Editing a minibinder against Chitinophaga NusG

The target was the NusG antitermination factor from Chitinophaga, possibly a single domain of it: MRSSMSITQQRDSKWYVLYTYPLFEKKIGRQLALIDIIHYLPVRTEVRKWSDRLKRTEVPLFPNYIFVKTNLLNKTPILSIPGVVRFVSIEGKAIPVSEDDINKIRQIEASRQDVEIESVYNTGDKIRILNGVFSGLEGELYKRSNRLRVLIKLPVIAQAVSVEISNCDIEKLA

The starting design was a 65-residue minibinder: DEEVEREFERYAERLKAAYGDREAFERVYQEFKRAMRGRRASPKFERMIEAFIAEMEEILREMRQ

Computed backbone of the complex, before any changes:
């Protein structure tokens, strides 16, 4: 008899976000379904001109991300799926997404309206770098020569260093 | 091993950018396959590359229809 999710696991299940390698989102969704993990990959429709015809394609609304509803005690099978990089986390703890926010995204997806993805980060925001060689450093976000940088101030010597973060994950500090 | 991962990520991003253009996508995909041929990486990462190749072949099959 195949096991189902226990009552305790259901009560402790929350929505989380997986970060994935590009173009893996749909495959990961299929793999999650195969292991009975509740998931959600919101998409939008694009019409593309492929050589000799127009083709309707579904592309992820949030490229590189897919939502899963799970108990974190059961994260190992999810992390073993090829293309899954990590749970989106702050300080090593996965960040839950409210059911209300998931439902808002479902409404947006169902509307079939043209939507735009926007950055919540602004120049001057205090941020923390989450990965790479500068992981853990805090500073202020700014833009120079069309590139994003973080300014890290060293008040004790009245100097600062800035580093390019184009390929780094960041989080906004309060 | 980290070099192979960075190369893979660069190619994956190029493939994403080319997704709406069949000829460009196919061209980048062939470059990717040549670049990854014979490269050594951890067993986990090699399985991920194999899974990625299978997914790209499916996408190409759909584009040709």
């Amino acid at each position: 008899m195949r096991s189902s999710m226990s009552i305790t696991q259901q009560r402790d299940s929350k929505w989380y976000v997986l970060y994935t390698y590009p173009l893996f989102e749909k495959k990961i969704g299929r793999q999650l379904a195969l292991i009975d993990i509740i998931h959600y990959l919101p998409v939008r429709t694009e019409v593309r001109k492929w050589s000799d015809r127009l083709k309707r394609t579904e592309v992820p609304l949030f490229p590189n991300y897919i939502f899963v509803k799970t108990n974190l005690l059961n994260k190992t099978p999810i992390l073993s799926i090829p293309g899954v990089v990590r749970f989106v986390s702050i300080e090593g703890k996965a960040i839950p997404v409210s059911e209300d926010d998931i439902n808002k995204i479902r409404q947006i997806e169902a509307s079939r309206q043209d939507v735009e993805i926007e950055s919540v980060y602004n120049t001057g925001d205090k941020i923390r770098i989450l990965n790479g060689v500068f992981s853990g450093l805090e500073g202020e976000l700014y833009k120079r020569s069309n590139r994003l940088r973080v300014l890290i101030k060293l008040p004790v010597i009245a100097q600062a260093v800035s580093v390019e973060i184009s390929n780094c994950d960041i989080e906004k500090l309060a | 091993d980290e070099e192979v991962e960075r190369e893979f990520e660069r190619y994956a991003e190029r493939l994403k950018a080319a997704y709406g253009d069949r000829e460009a996508f196919e061209r980048v995909y062939q470059e990717f396959k040549r670049a990854m041929r014979g490269r050594r990486a951890s067993p986990k990462f090699e399985r991920m590359i194999e899974a990625f190749i299978a997914e790209m072949e499916e996408i190409l099959r759909e584009m040709r229809q």

All structures and binding changes here were predicted by computation, and none was measured.

1. The binder bearing E13Y/I59R was predicted to engage the target more tightly than the starting design. In helix 1, binder E13 had rested against target P22. The tyrosine kept that contact, reached target R147 and hydrogen-bonded to target N64. In helix 3, binder I59 had lacked a steady partner, whereas the longer arginine lay against target L23. Elsewhere, binder Y19 traded its contact with target V59 for a backbone hydrogen bond to target R48, and binder K16 and R22 lost hydrogen bonds to target N64 and S51, respectively. The extra reach of either new side chain may have helped, and this mutant became the current lead.

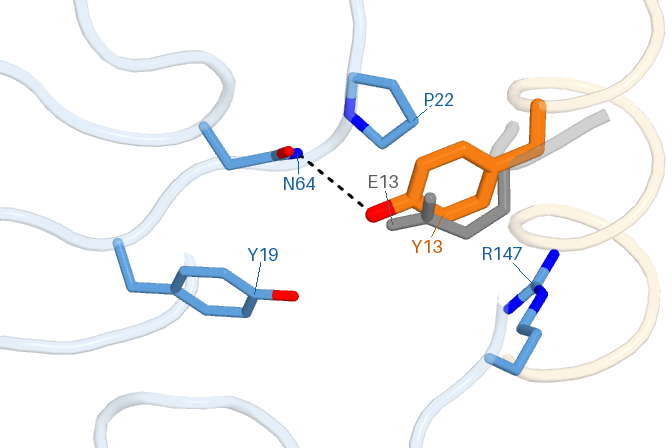
E13Y is shown near target Y19, P22, N64 and R147, with the old side chain gray, the new one orange and the target residues blue. Each close-up shows one of several predicted models, with close polar atoms joined by dashes; the discussion ignores those that don't recur across predictions.

2. Edited by A12K/K44L/R47F, the binder was expected to bind far less strongly, and it could not be placed reliably on the target. Binder A12 had sat against target P22, K44 had hydrogen-bonded to the backbone of target L79, and R47 had grazed target P82. Lysine may have been too long for the alanine's space, and a leucine side chain cannot donate a hydrogen bond, but the effects could not be separated.

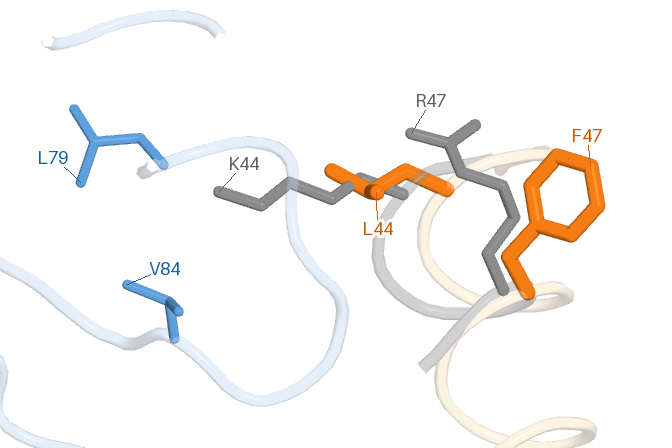
K44L and R47F are shown near target L79 and V84, with the mutant laid onto the earlier design's pose.

3. With A17V, the binder was expected to bind less tightly. Binder A17, in helix 1, had brushed target R48, while the valine found no lasting partner. Binder E55 gained contact with target K27, but binder Y13 lost its hydrogen bond to target N64. Beta-branched valine suits helices less well than alanine and may have disturbed this stretch. The edit was dropped.

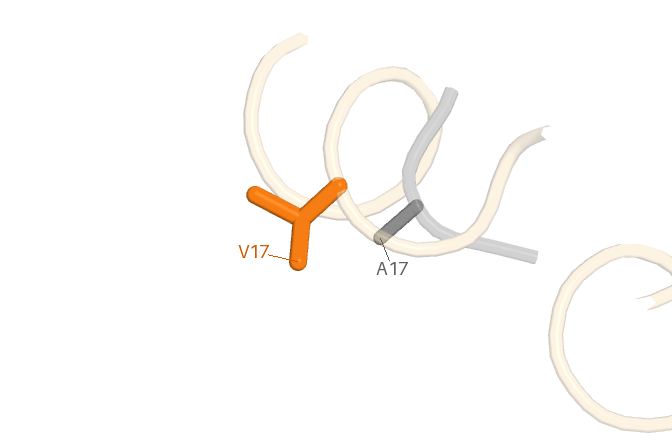
A17V is shown with no target residue close enough to be drawn.

4. The predicted outcome of F52Y was a more stable complex. Binder F52, in helix 3, had lain against target L23 and F24. The tyrosine stayed on F24 and hydrogen-bonded to the backbone of target P22. Nearby, binder Y13 gained a hydrogen bond to target Y19, binder K16 regained its bond to target N64, and binder Y19 replaced K16 against target L23. The added hydroxyl probably satisfied a backbone carbonyl while preserving the aromatic packing. This mutant became the current lead.

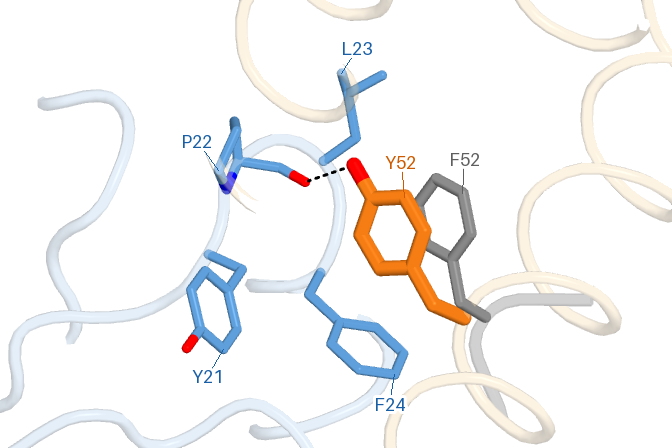
F52Y is shown beside target Y21, P22, L23 and F24.

5. E9A/Y19R/A51L yielded a looser binder in the prediction and was set aside. Binder A9 kept little of the glutamate's contact with target Y21, while binder L51 packed against target K27 and P82, where alanine had only skimmed the surface. Binder Y19 had leaned on target L23 and W50 and made a backbone hydrogen bond to target R48. The arginine lost these contacts and put a positive charge near target R44 and R48, making repulsion and lost aromatic packing plausible causes.

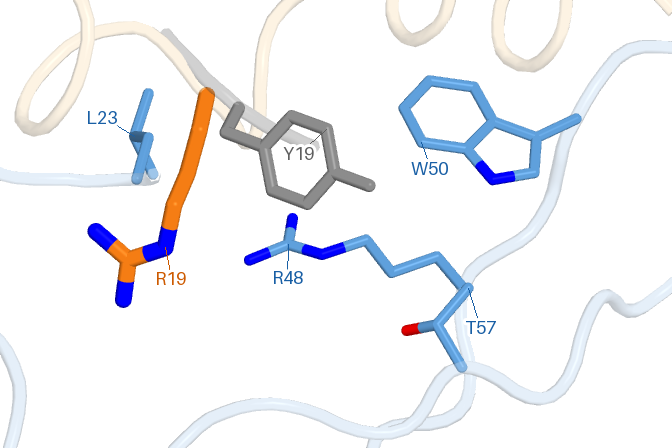
Binder Y19R is shown with target L23, R48, W50 and T57.

6. The binder bearing G20H was predicted to engage the target about as tightly as the current lead. This loop glycine had made only glancing contact with target R48, K49 and W50. Histidine settled against R48, while target W50 gained a backbone hydrogen bond with binder Y19 and a contact with binder R22. The added contacts brought no clear benefit, and the edit was not kept.

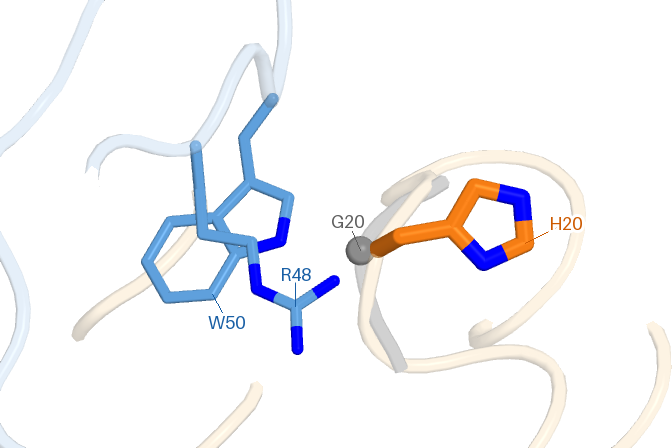
G20H is shown next to target R48 and W50.

7. Once edited by R10K/A12F/M63L, the binder was predicted to bind far less strongly. No trustworthy bound structure emerged. In the current lead, binder R10 grazed target R147, A12 sat against target P22, and M63 rested on target W50. A second bulky replacement at position 12 suggested limited room beside the proline, although altered packing on the tryptophan could also have mattered.

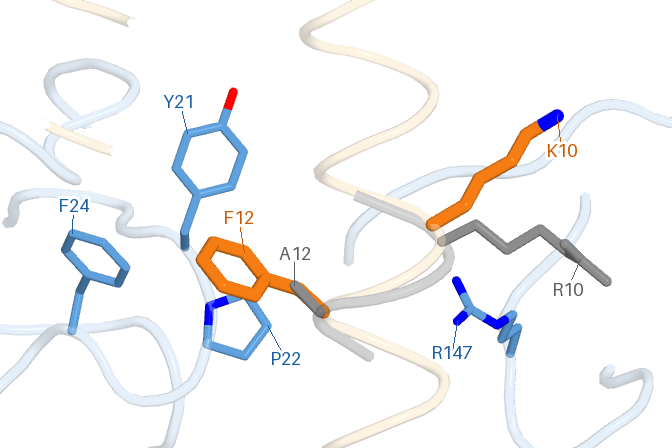
A12F and R10K are shown with target Y21, P22, F24 and R147.

8. With A12S/L15M/R59I, the binder was expected to bind about as tightly, so the current lead stayed. Binder S12 still fitted against target P22, consistent with a site for small residues, and M15 was as marginal to target L23 as leucine had been. Restoring binder I59 removed the arginine's hydrogen bond to the L23 backbone and most of its packing there. Binder Y19 moved its backbone hydrogen bond from target R48 to W50, and binder R22 and E55 picked up target W50 and K27, respectively. Either R59 contributed little or the other changes compensated.

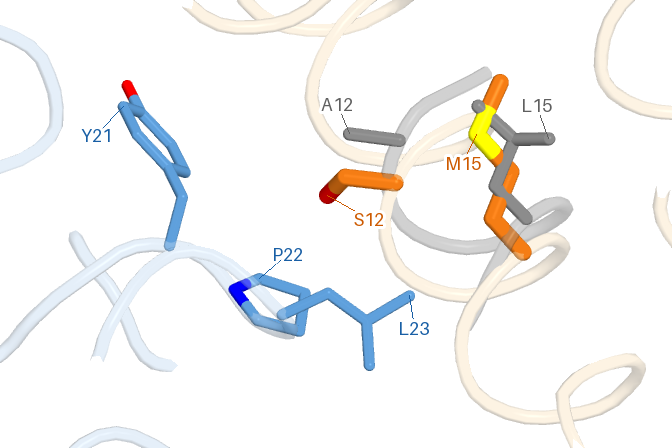
A12S and L15M are shown beside target Y21, P22 and L23.

9. The computed outcome of L15Y/K16F was a greatly destabilized complex, with no dependable binding orientation. Binder L15 had only brushed target L23, but K16 had lain along target P22 and P63 and hydrogen-bonded to target N64. Phenylalanine could not supply that bond, and adjacent new rings on helix 1 may have crowded the interface or the binder's own core.

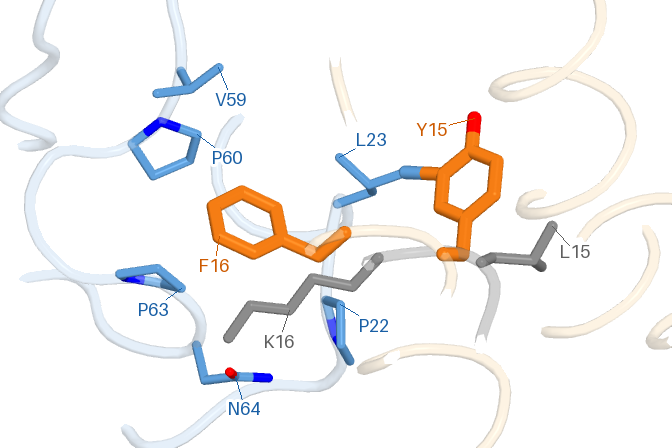
K16F and L15Y are shown among target P22, L23, V59, P60, P63 and N64.

10. Applied to the current lead, E9D/E62N yielded a much looser predicted binder. The shorter binder D9 scarcely reached target Y21, while N62 preserved the backbone hydrogen bond to target K55. Binder Y13 lost its packing against target N64 and binder Y19 its backbone bond to target R48, although binder E55 gained target K27. These shifts did not readily explain so large a drop. Both new residues favor helices less than glutamate does, which may have contributed.

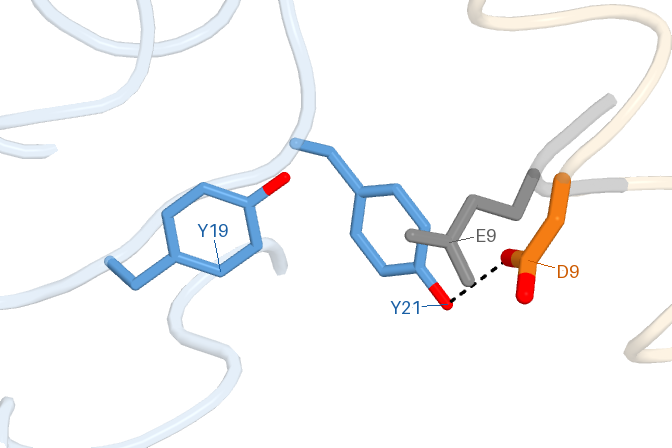
E9D is shown near target Y19 and Y21.

11. The binder bearing G20Y/Q65E was modelled as engaging the target less tightly than the current lead. Both loop positions had been at the fringe of the interface. Binder Y20 now rested on target R48, and the terminal E65 made a backbone hydrogen bond to target R53. Since both gained contact, the contacts did not account for the decline.

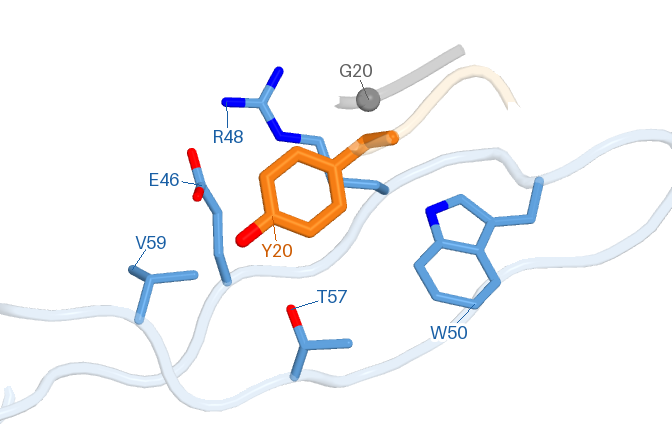
G20Y is shown with target E46, R48, W50, T57 and V59.

12. Edited by R47V, the binder was expected to bind about as strongly as before. Binder R47, in helix 3, had no steady partner in the current lead, and valine merely grazed target P82. The position appeared to matter little to the interface, and the arginine was retained.

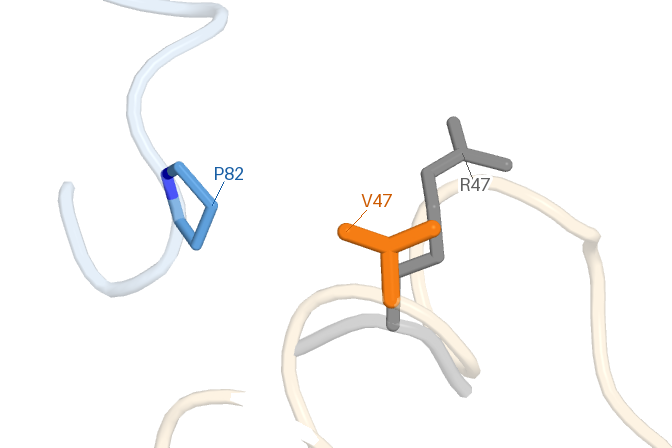
R47V is shown beside target P82.

13. With G20E/M48Y, the binder was expected to bind far less tightly, and its position on the target became uncertain. Binder G20 had been peripheral, but M48, in helix 3, had nestled among target Y21, F24 and P82. A rigid ring with a polar tip may have fitted that hydrophobic pocket poorly, though replacing the flexible glycine could also have strained the binder's loop.

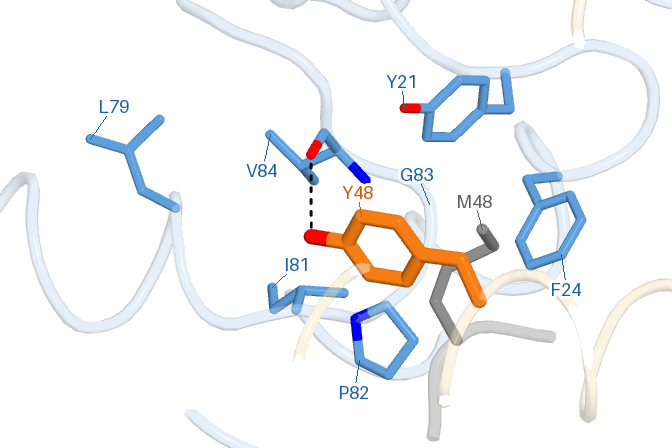
M48Y is shown among target Y21, F24, L79, I81, P82, G83 and V84.

14. The predicted outcome of L15Y/D21S was a far less stable complex, for which no reliable arrangement was found. Binder L15 and the loop residue D21 had only skimmed target L23 and W50, respectively, so there was little direct contact to lose. L15Y had also appeared in mutant 9, which suggested that the ring disrupted local packing, but it was never tested alone.

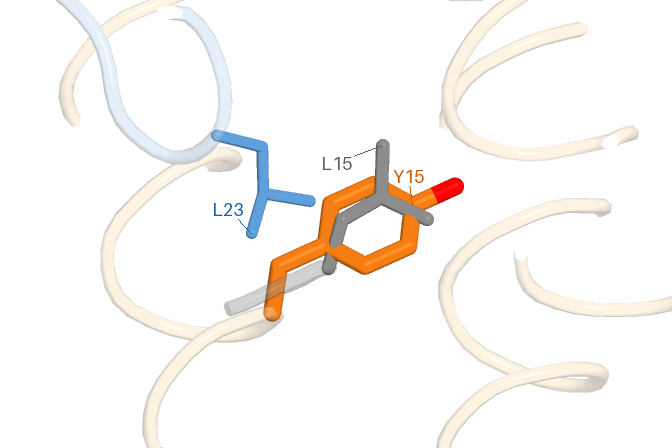
L15Y is shown next to target L23.

15. Y13V/E55I/E62Q yielded a much looser binder in the prediction, without a credible bound structure. Binder Y13 had covered target P22 and hydrogen-bonded to target Y19 and N64. Binder E55 had touched target F24 and formed a salt bridge with target R30, and E62 had made a backbone hydrogen bond to target K55. Valine and isoleucine could not reproduce the side-chain polar contacts, and their beta branching may have weakened the helices. No single edit could be blamed.

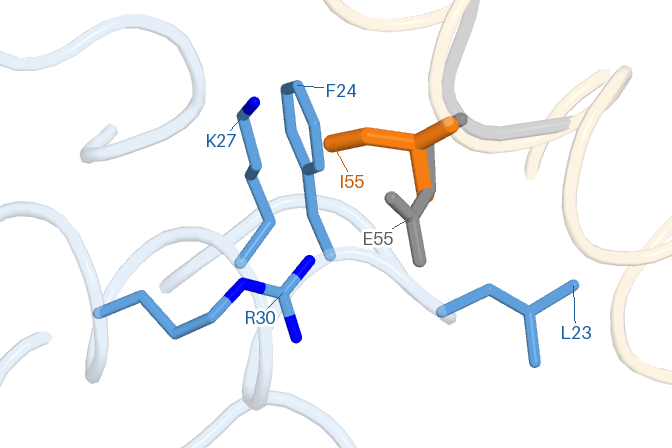
E55I is shown near target L23, F24, K27 and R30, with the mutant laid onto the earlier design's pose.

16. The binder bearing R10Q/M56F was predicted to engage the target far less tightly than the current lead. Binder Q10 gave up a faint contact with target R147, while F56, like the methionine, lay against target L23. However, binder F25 came off L23 and binder M48 off target F24. New contacts joined binder M48, A51 and Y52 to target G83, F24 and Y21, respectively. The stiff ring may have forced a poorer arrangement of the hydrophobic center, although the lost charge at position 10 was not ruled out.

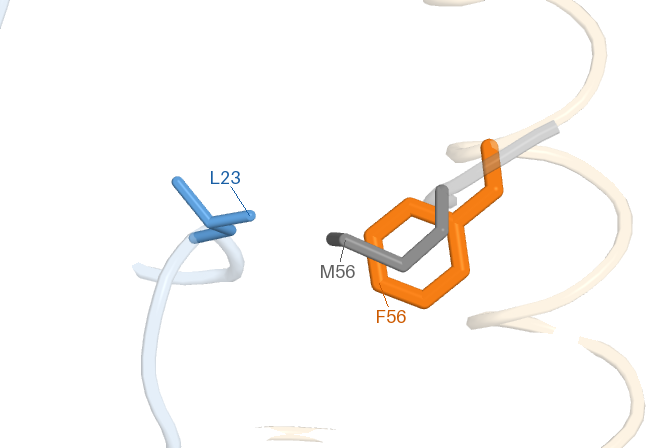
M56F is shown beside target L23.

17. After editing by F8Y/L15K, the binder was expected to bind far less strongly, and the model could not settle where it sat. In helix 1, binder F8 had packed against target Y21 and L15 had brushed target L23. The new hydroxyl may have lacked a partner, or the lysine may have brought charge into a nonpolar space. Of the replacements at position 15, only methionine had appeared in a tolerated mutant.

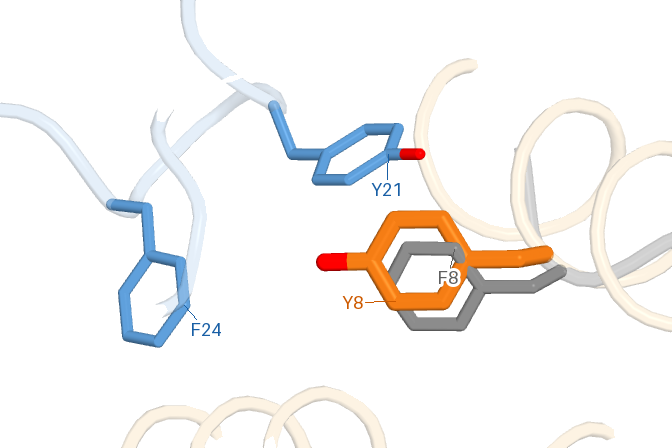
F8Y is shown near target Y21 and F24, with the mutant laid onto the earlier design's pose.

18. With E9A/M48L/A51L, the binder was expected to bind more tightly, and it became the current lead. Binder L48 kept the methionine's contacts with target Y21, F24 and P82 and added G83, while L51 pressed on target P82, which alanine had hardly reached. Binder K44 gained target S80, although A9 largely let go of target Y21 and E55 lost its salt bridge to target R30. Fuller hydrophobic packing around P82 probably outweighed those losses. Mutant 5 had shared E9A/A51L, so the difference between the two lay in avoiding Y19R, adding M48L, or both.

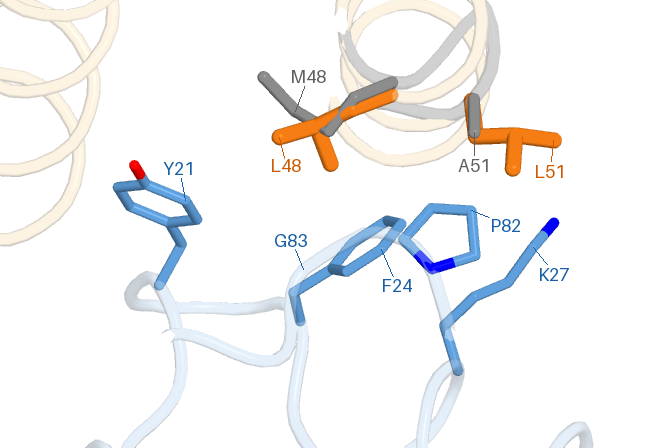
M48L and A51L are shown with target Y21, F24, K27, P82 and G83.

Mutant 18 was the best design overall. It carried E9A/E13Y/M48L/A51L/F52Y/I59R, had a confidently modelled interface, and was predicted to bind far more tightly than the starting design.

Its sequence was: DEEVEREFARYAYRLKAAYGDREAFERVYQEFKRAMRGRRASPKFERLIELYIAEMEERLREMRQ

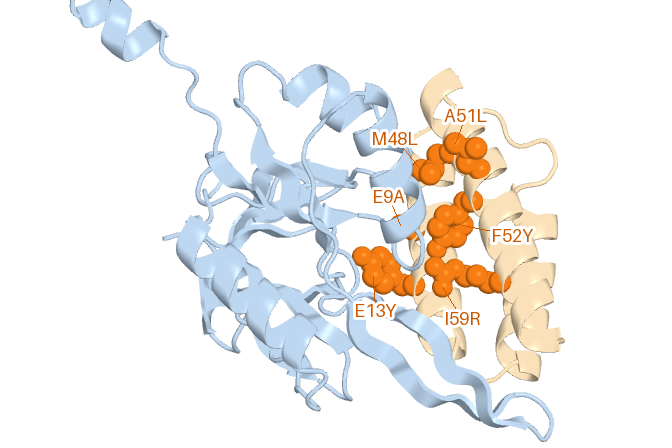
The whole final complex is shown with the target pale blue, the binder pale orange and the side chains that differ from the start as orange spheres.

The predictions favored a binder that surrounded the target's Y21 to F24 loop with nonpolar side chains: binder F8 on Y21, a small residue at 12 on P22, and F25 and M56 on L23. Leucines at binder 48 and 51 extended that surface over target P82. Tyrosine suited places where it could both pack and hydrogen-bond, most clearly binder 52 against the target P22 backbone, and probably binder 13 against target Y19 and N64. Around the edge, binder Y19 and M63 covered target W50, while binder K16, K44 and R59 hydrogen-bonded to target N64, L79 and L23, respectively, though R59 appeared replaceable.

The predictions disfavored valine at binder 17. They also went against mutants with bulk at 12, tyrosine or lysine at 15, aromatic rings at 16, 48 or 56, or arginine at 19 facing the target's arginines, though these warnings all came from combined edits. Extra contact from binder loop positions 20 and 65 brought no predicted gain, so the favored design relied on a close hydrophobic fit at the center, supported by well-placed hydrogen bonds.